Minibinder design against a Fulvivirga thioesterase family protein

The target is a thioesterase family protein from Fulvivirga, possibly a single domain of it.

Target sequence: MPYTHHIRVKEEHIDHMGHVNNVVYVQYVQDTAEAHWKNVANEEMIKGTLWIVIRHEIDYLSPAFAGDVLNATTWVEEAEGLKLPRFVSIKNQEGKDIIKARTLWCALDSKSHRPKRISEEMYTWFK

Starting binder sequence: SSPPFRVDIRLKDNRLTIDIIRPRPSVVSVEHIPPPDPDAGEFLVRYREDGEWKASTHRVRVDDN

This is the structural model for those sequences.
Amino acid sequence: MPYTHHIRVKEEHIDHMGHVNNVVYVQYVQDTAEAHWKNVANEEMIKGTLWIVIRHEIDYLSPAFAGDVLNATTWVEEAEGLKLPRFVSIKNQEGKDIIKARTLWCALDSKSHRPKRISEEMYTWFK
Amino acid sequence: SSPPFRVDIRLKDNRLTIDIIRPRPSVVSVEHIPPPDPDAGEFLVRYREDGEWKASTHRVRVDDN
């Protein structure tokens, strides 16, 4: 089931051209993924799991501006080995597409730092 | 010393691609954060090594003719 995360664009996110800096969207995407994870995972799993990014792919469709309230919708698809695909779509308050992102993540055990497979239980959390 | 990974960053045709490439299974946690200068086209990667946070700076390679 897709998860929605709300983002208020801050003045510090704006470049000298008057819109959100393209690199800031990487942070928005990561914040959205973290919010989803913390919303669905229990406390033990949150403490025990480190998520590391393997790849971001972000298409820039329209600019966003200070004061905008963005709606970031995210979901995951089936893992490709140890790599979990996550998608993020960000729209502004008027429903306009701002960015679409495809990301790839790997879970690590937070103590050993060894890769963890994405279990069937974890898939059910994201659904 | 150098970070235990390489970061490939490309911006072309309104698509940003960031690849984190590790030559071996690394126990390094990688975090992306906004650059200190939002207009500079730099990408700051934070990572954890030996219980300490470290950072490496990477420039966005722009090819948007």

All structures and binding outcomes here come from a prediction model, and none has been measured experimentally.

The first mutant, Glu31→Leu in the binder's third strand, is predicted to strengthen binding. Glu31 only grazes the target's Gln30, whereas leucine packs against both Gln30 and Val53, a spot that probably suits a nonpolar side chain better than a charged one. The binder's Val28 and Ile33 also gain contacts with the target's His113 and Gln27, respectively, while its Ile20 leaves Val53. This mutant becomes the baseline.

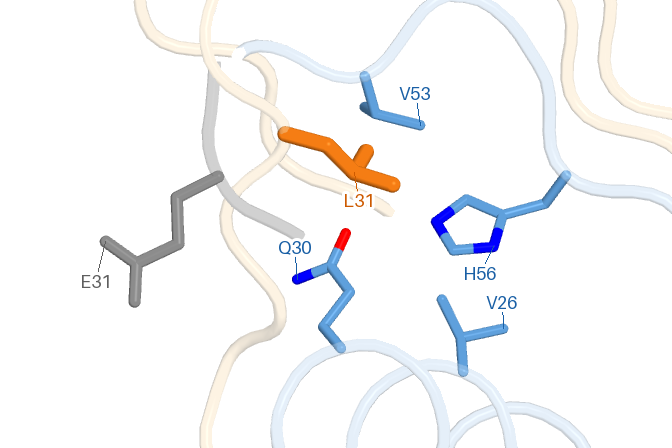
Glu31→Leu near the target's Gln30 and Val53, with the old side chain in gray, the new one in orange and target residues in blue. Here and below, any dashes link polar atoms that lie close in one sampled model; only those that persist from model to model count as bonds in the text.

With Ser26→Asp and Val27→Pro together in a binder loop, the modelled interaction gets weaker. Ser26 brushes the target's His113 and Pro115, aspartate reaches only His113, and position 27 stays at the fringe of the target's Ile52. Such faint contacts explain little, though proline may restrict the loop's shape. The baseline stands.

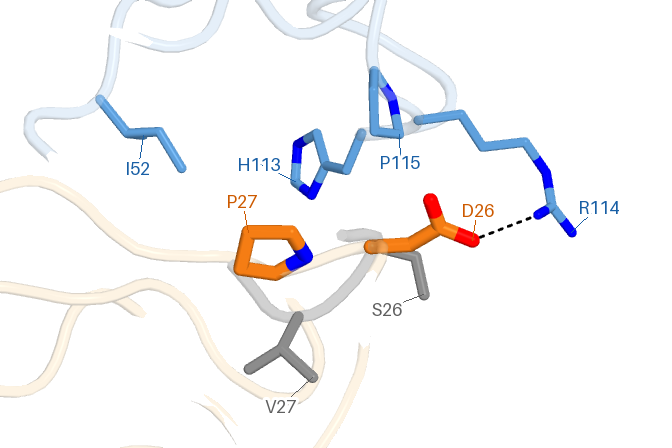
Ser26→Asp and Val27→Pro beside the target's Ile52, His113 and Pro115.

Arg22→Gln, in the same loop, is expected to hurt and is dropped. The long arginine side chain lies against the target's Ile52, which the shorter glutamine hardly reaches. The binder's Val28 picks up contact with Ile52 instead, so the contacts alone do not settle why the mutant loses.

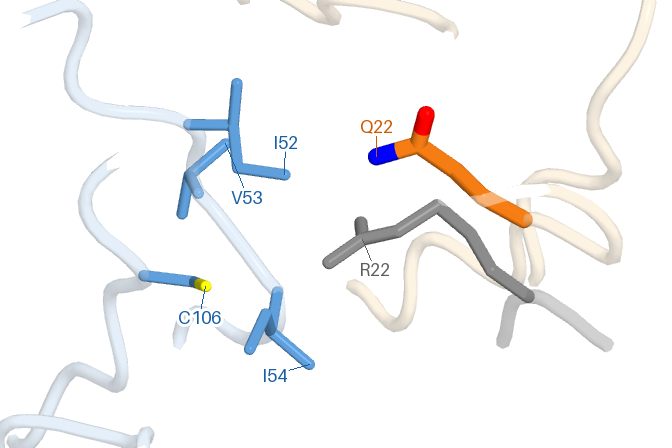
Arg22→Gln next to the target's Ile52, Val53 and Ile54.

Combining Arg15→Phe with Pro38→Tyr is predicted to weaken binding greatly. Arg15, in the binder's second strand, forms a salt bridge with the target's Asp59. Phenylalanine lies across Glu57, Ile58 and Asp59 but offers these acidic residues no opposite charge. Tyr38 packs against the target's Asn21, where the proline has no stable contact. The lost salt bridge is a plausible cause, though neither replacement is tried alone, and neither is kept.

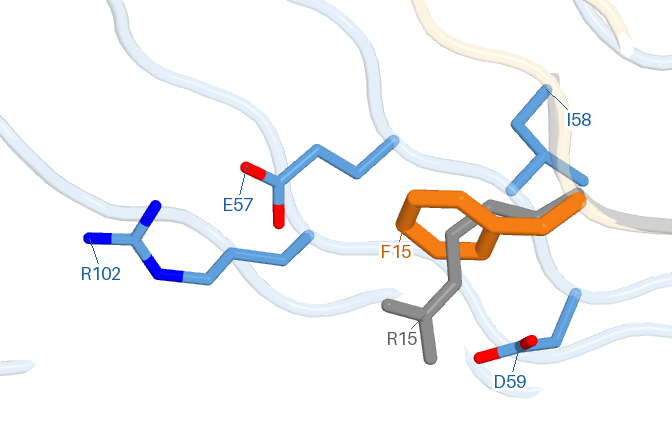
Arg15→Phe facing the target's Glu57, Ile58 and Asp59.

The modelled interaction becomes much weaker with Leu16→Val and Ile33→Arg. In the baseline, Leu16 makes a backbone hydrogen bond with the target's Ile58 and rests against Tyr60, while Ile33 packs against the target's Val26 and Gln27. The mutant cannot be placed on the target with confidence, so its contacts are unknown. A shorter side chain at one nonpolar contact, a charge at the other, or both could be responsible. The baseline is unchanged.

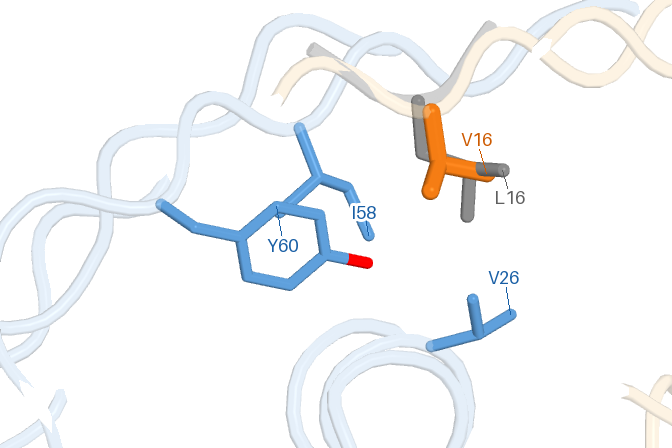
Leu16→Val near the target's Val26, Ile58 and Tyr60.

Ala40→Leu with Gly41→Val is expected to hurt badly. Position 40 has no lasting target contact in either form. Val41, in the binder's fourth strand, presses on the target's Val23, which glycine only skims, and the binder's Val28 loses His113. Glycine allows backbone angles and close approaches that valine does not, so the extra contact may come with strain. Both replacements are discarded.

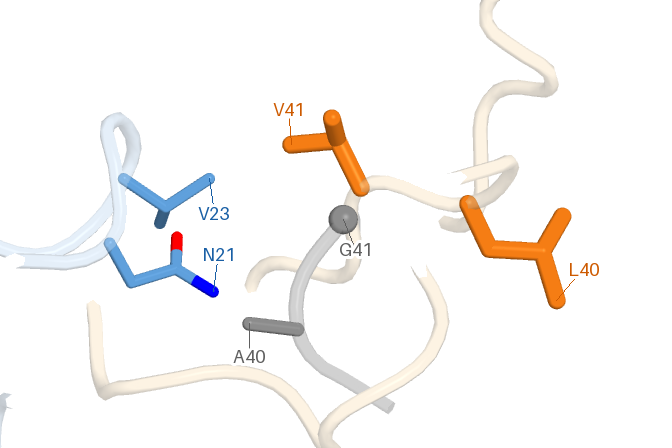
Gly41→Val and Ala40→Leu by the target's Asn21 and Val23.

A mutant carrying Ser26→Asp, Pro36→Ile and Arg48→Phe is predicted to strengthen binding. Asp26 lightly touches the target's Leu108 and His113. Ile36 gives up the proline's packing against the target's His13 and Val24, although the binder's Pro38 now meets His13. Phe48 packs against His113 as arginine does, and an aromatic ring may be the better partner for histidine. The contacts do not clearly explain the gain, and no single replacement can take the credit. All three enter the baseline, including Asp26, which loses in its earlier pairing with Pro27.

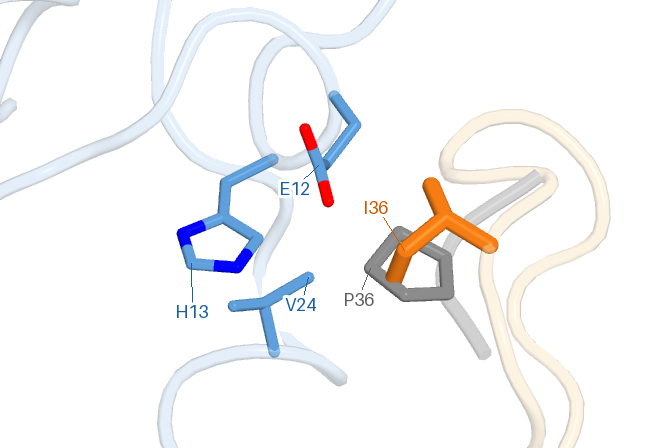
Pro36→Ile beside the target's Glu12, His13 and Val24.

Val30→Pro and Pro34→Arg together make the modelled interaction stronger. Val30 has only a glancing contact with the target's Ile52, while Pro30 settles against Leu50, Leu108 and His113. Arg34 just reaches the target's Gln27, from a position with no steady contact before. Other contacts rearrange: the binder's Thr17 and Ile18 gain packing on the target's Glu57 and Val26, and its Arg22 leaves Ile52. A compact proline ring on a largely nonpolar patch is the likeliest explanation, though it is not isolated. Both replacements are carried forward.

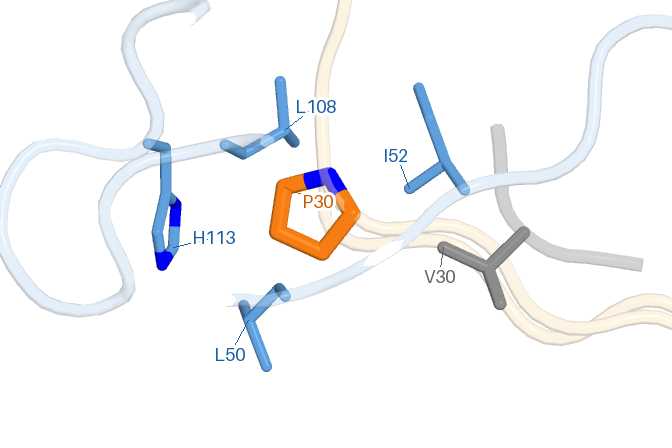
Val30→Pro among the target's Leu50, Ile52, Leu108 and His113, with the old binder laid onto the new pose.

Leu11→Gln paired with Arg22→His is expected to help. Both positions actually touch the target less. Leu11 packs against the target's Tyr60, whereas glutamine only brushes Tyr60 and Asn22, and His22 loses the arginine's faint contact with Ile54. The benefit may be indirect, since the binder's Val28 gains the target's Cys106 in place of Pro115 and its Leu31 gains Ile52. This mutant is the new baseline.

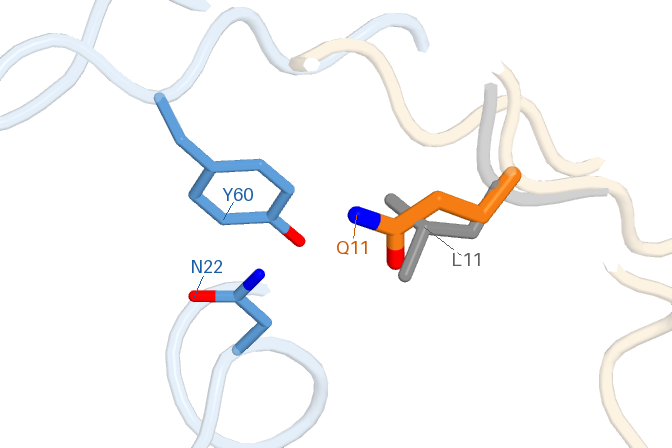
Leu11→Gln near the target's Asn22 and Tyr60.

Putting Ile33→Glu and Pro35→Arg into the third strand is predicted to weaken binding sharply. Ile33 makes a hydrogen bond through its backbone to the target's Gln30, and Pro35 packs against Gln27. Neither charged residue holds a contact, and the binder shifts on the target, with its Ile18, Val28 and Pro30 losing Val26, Cys106 and Leu50, respectively. This stretch probably helps seat the binder against the target's helix. The baseline stays as it is.

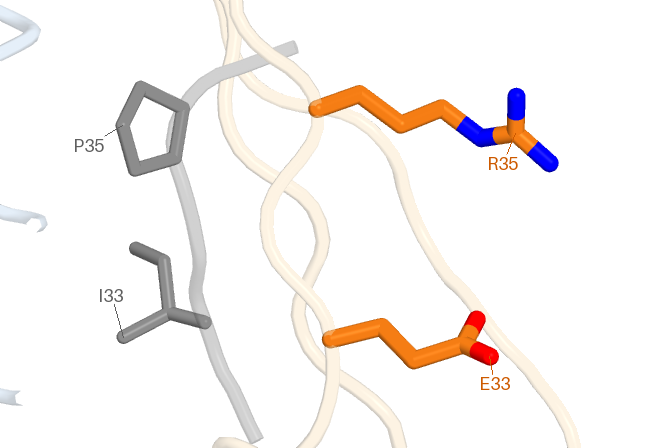
Pro35→Arg and Ile33→Glu, with the old binder laid onto the new pose and no target residue close enough to draw.

Leu16→Met with Gly41→Tyr leaves the modelled interaction far weaker. Methionine keeps the backbone bond to the target's Ile58 and the packing on Tyr60, and it also reaches Val23. Tyr41 packs against that same valine. Meanwhile the binder's Thr17, Pro30 and Leu31 lose contact with Glu57, Leu50 and Ile52. Added bulk near Val23 may push the binder out of place, which would also fit the Val41 mutant. Neither replacement is retained.

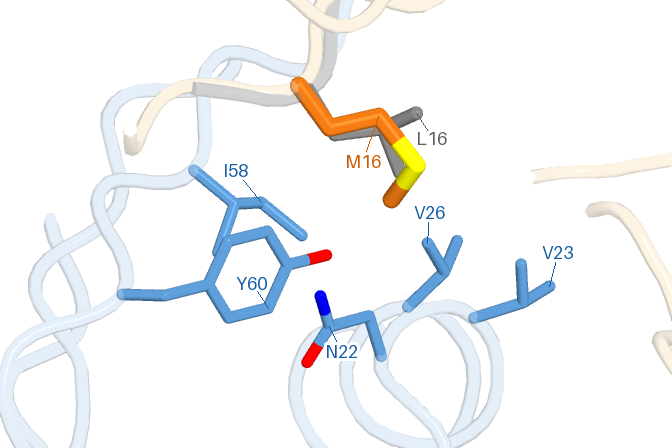
Leu16→Met among the target's Val23, Val26, Ile58 and Tyr60.

Asn14→Asp and Pro35→Phe are together expected to hurt a great deal. Asp14 preserves the backbone hydrogen bond with the target's Tyr60 and adds packing against it. Phe35 keeps the proline's contact with Gln27 and extends to Val24. These contacts do not account for the loss. A new negative charge near the target's acidic strand, or the removal of proline's backbone constraint, might. The mutant is set aside.

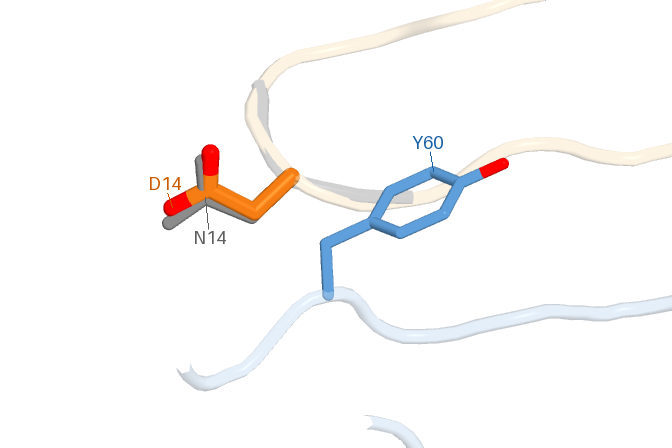
Asn14→Asp beside the target's Tyr60.

The mutant with Gln11→Pro, Ile18→Leu and Val28→Tyr is predicted to weaken binding. Pro11 loses glutamine's light contacts. Leu18 keeps the backbone bond with the target's His56 but no longer packs against His56 or Val26. Tyr28 holds valine's contacts with the target's Ile52, Cys106 and Leu108 and adds Ile54 and Pro115. The binder's Pro38 and Phe43 also lose Val23 and Val26. Poorer packing on the helix may outweigh the wider reach of tyrosine, and the baseline is kept.

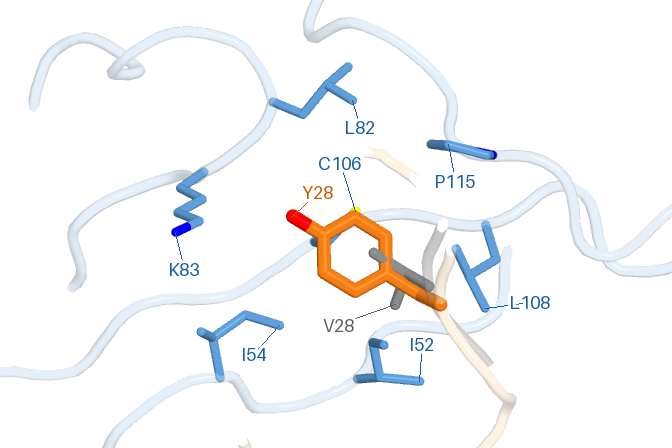
Val28→Tyr near the target's Ile52, Ile54, Cys106, Leu108 and Pro115.

With Leu16→Tyr, Val28→Ile and Leu31→Ile, the modelled interaction gets much weaker. Tyr16 retains leucine's contacts and adds the target's Val23, Ile28 adds Ile54, and Ile31 packs against Ile52 just as leucine does. No lost contact explains the result. Tyr16 does resemble Met16 in reaching toward Val23, so crowding there is one possibility. None of the three is adopted.

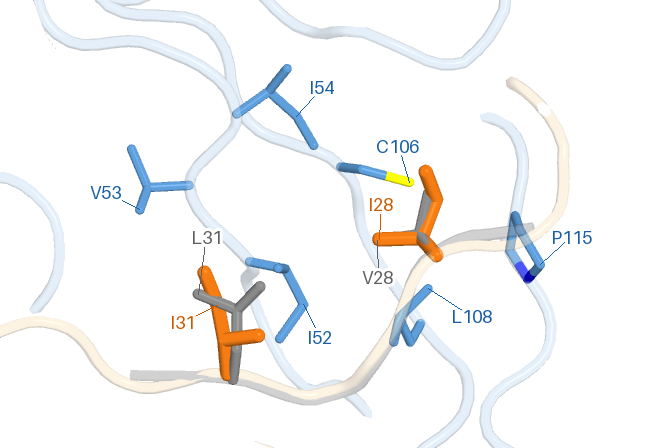
Val28→Ile and Leu31→Ile against the target's Ile52, Val53, Ile54, Cys106 and Leu108.

Leu16→Val, this time with Leu31→Tyr, is expected to hurt. Valine keeps the backbone bond to the target's Ile58 and the contact with Tyr60. Tyr31 stays on Ile52, adds packing on Val53 and makes a hydrogen bond to its backbone, but the binder's Ile20 and Val28 lose packing on Ile54 and Cys106. The larger ring may displace its neighbors. Since Val16 gives a defined pose here, it is unlikely to explain by itself the uncertain placement seen with Arg33. The baseline remains.

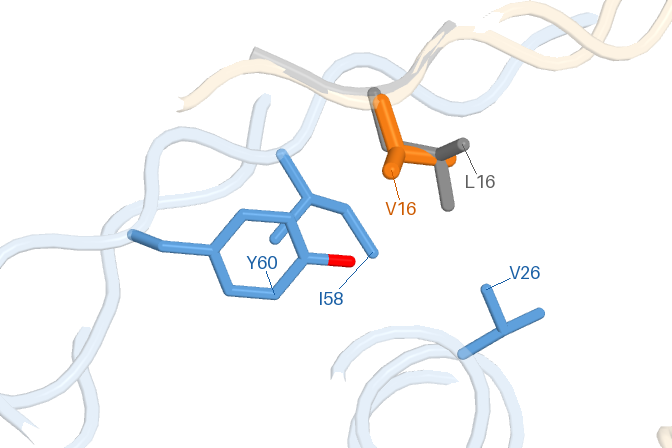
Leu16→Val alongside the target's Val26, Ile58 and Tyr60.

Making Asn14→Ile, Thr17→Lys and Ile33→Asn at once is predicted to weaken binding severely. The original residues supply a backbone bond to the target's Tyr60, packing on Glu57 and a backbone bond to Gln30, respectively. The model finds no reliable pose for the mutant, which is rejected. The cause cannot be assigned, but this is another large loss that involves a polar or charged residue in place of Ile33.

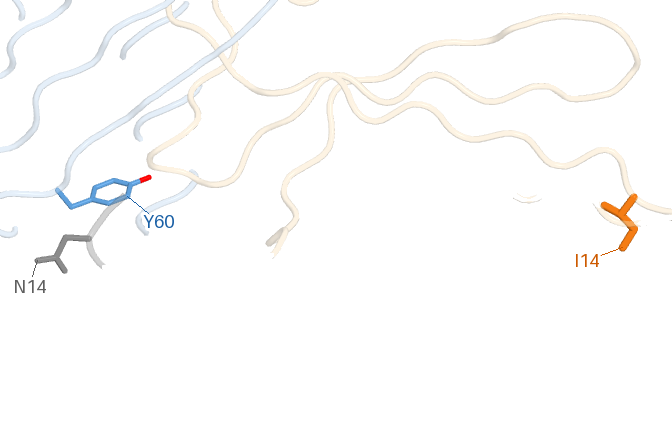
Asn14→Ile near the target's Tyr60, with the mutant laid onto the baseline's pose.

Thr17→Ile, Val28→Phe and Ser29→Val together leave predicted binding about the same. Ile17 trades threonine's packing on the target's Glu57 for light contact along Arg55, His56 and Glu57. Phe28 keeps Ile52 and Cys106, loses Leu108, and gains Ile54 and Pro115. Val29 skims Ile52 and Leu108 as serine does. The patch seems able to accommodate an aromatic ring at position 28, but the combination brings no clear benefit and is not carried forward.

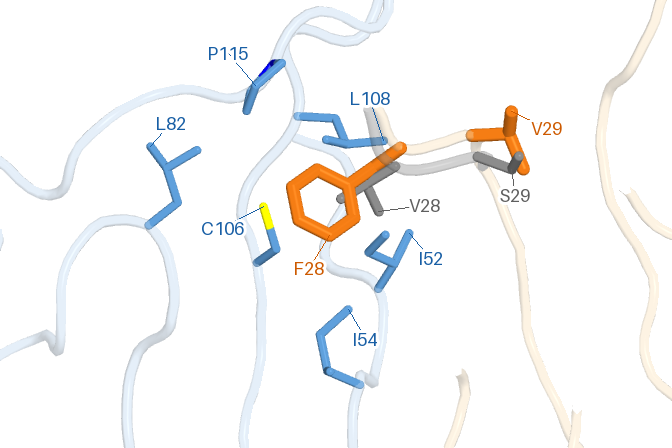
Val28→Phe and Ser29→Val by the target's Ile52, Ile54, Cys106, Leu108 and Pro115.

The best design overall is the baseline reached with the ninth mutant. It carries Leu11→Gln, Arg22→His, Ser26→Asp, Val30→Pro, Glu31→Leu, Pro34→Arg, Pro36→Ile and Arg48→Phe. It is predicted to bind far more strongly than the starting design, and its interface is modelled with confidence.

Final binder sequence: SSPPFRVDIRQKDNRLTIDIIHPRPDVVSPLHIRPIDPDAGEFLVRYFEDGEWKASTHRVRVDDN

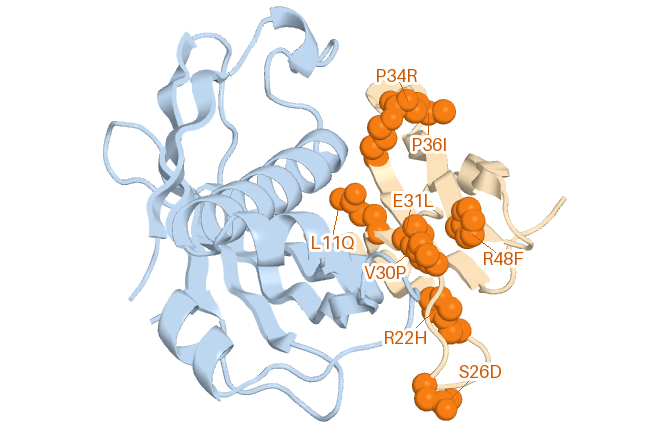
The whole final complex, with the target in pale blue, the binder in pale orange and the side chains that differ from the start as orange spheres.

The predictions favor a binder that pairs a strand with the target's strand from Ile54 to Tyr60. The binder's Asn14, Leu16, Ile18 and Ile20 make backbone hydrogen bonds to Tyr60, Ile58, His56 and Ile54, respectively, and the last three add medium-sized nonpolar side chains that pack against Tyr60, Val26, His56 and Ile54. Between them, charges complement the target: the binder's Arg15 pairs with Glu57 and Asp59, and its Asp19 with Arg55.

Beside that strand, the predictions favor nonpolar cover for the target's Leu50, Ile52, Cys106, Leu108 and His113, supplied by the binder's Val28, Pro30, Leu31 and Phe48. Leucine in place of glutamate at position 31 is the only gain traced to a single replacement, and larger residues at position 28 show no advantage in the combinations tried. Against the target's surface from Asn21 to Gln30, the favored binder residues are Ile33, Pro35, Pro38 and Phe43, with glycine kept at position 41.

The predictions disfavor mutants that remove Arg15's charge, put a polar or charged residue at position 33, add bulk near the target's Val23 from position 16 or 41, or replace Asn14 or Pro35. These cautions all come from combined replacements, so the individual causes are inferred. Extra contact alone is a poor guide, since several mutants that touch more of the target are predicted to bind more weakly.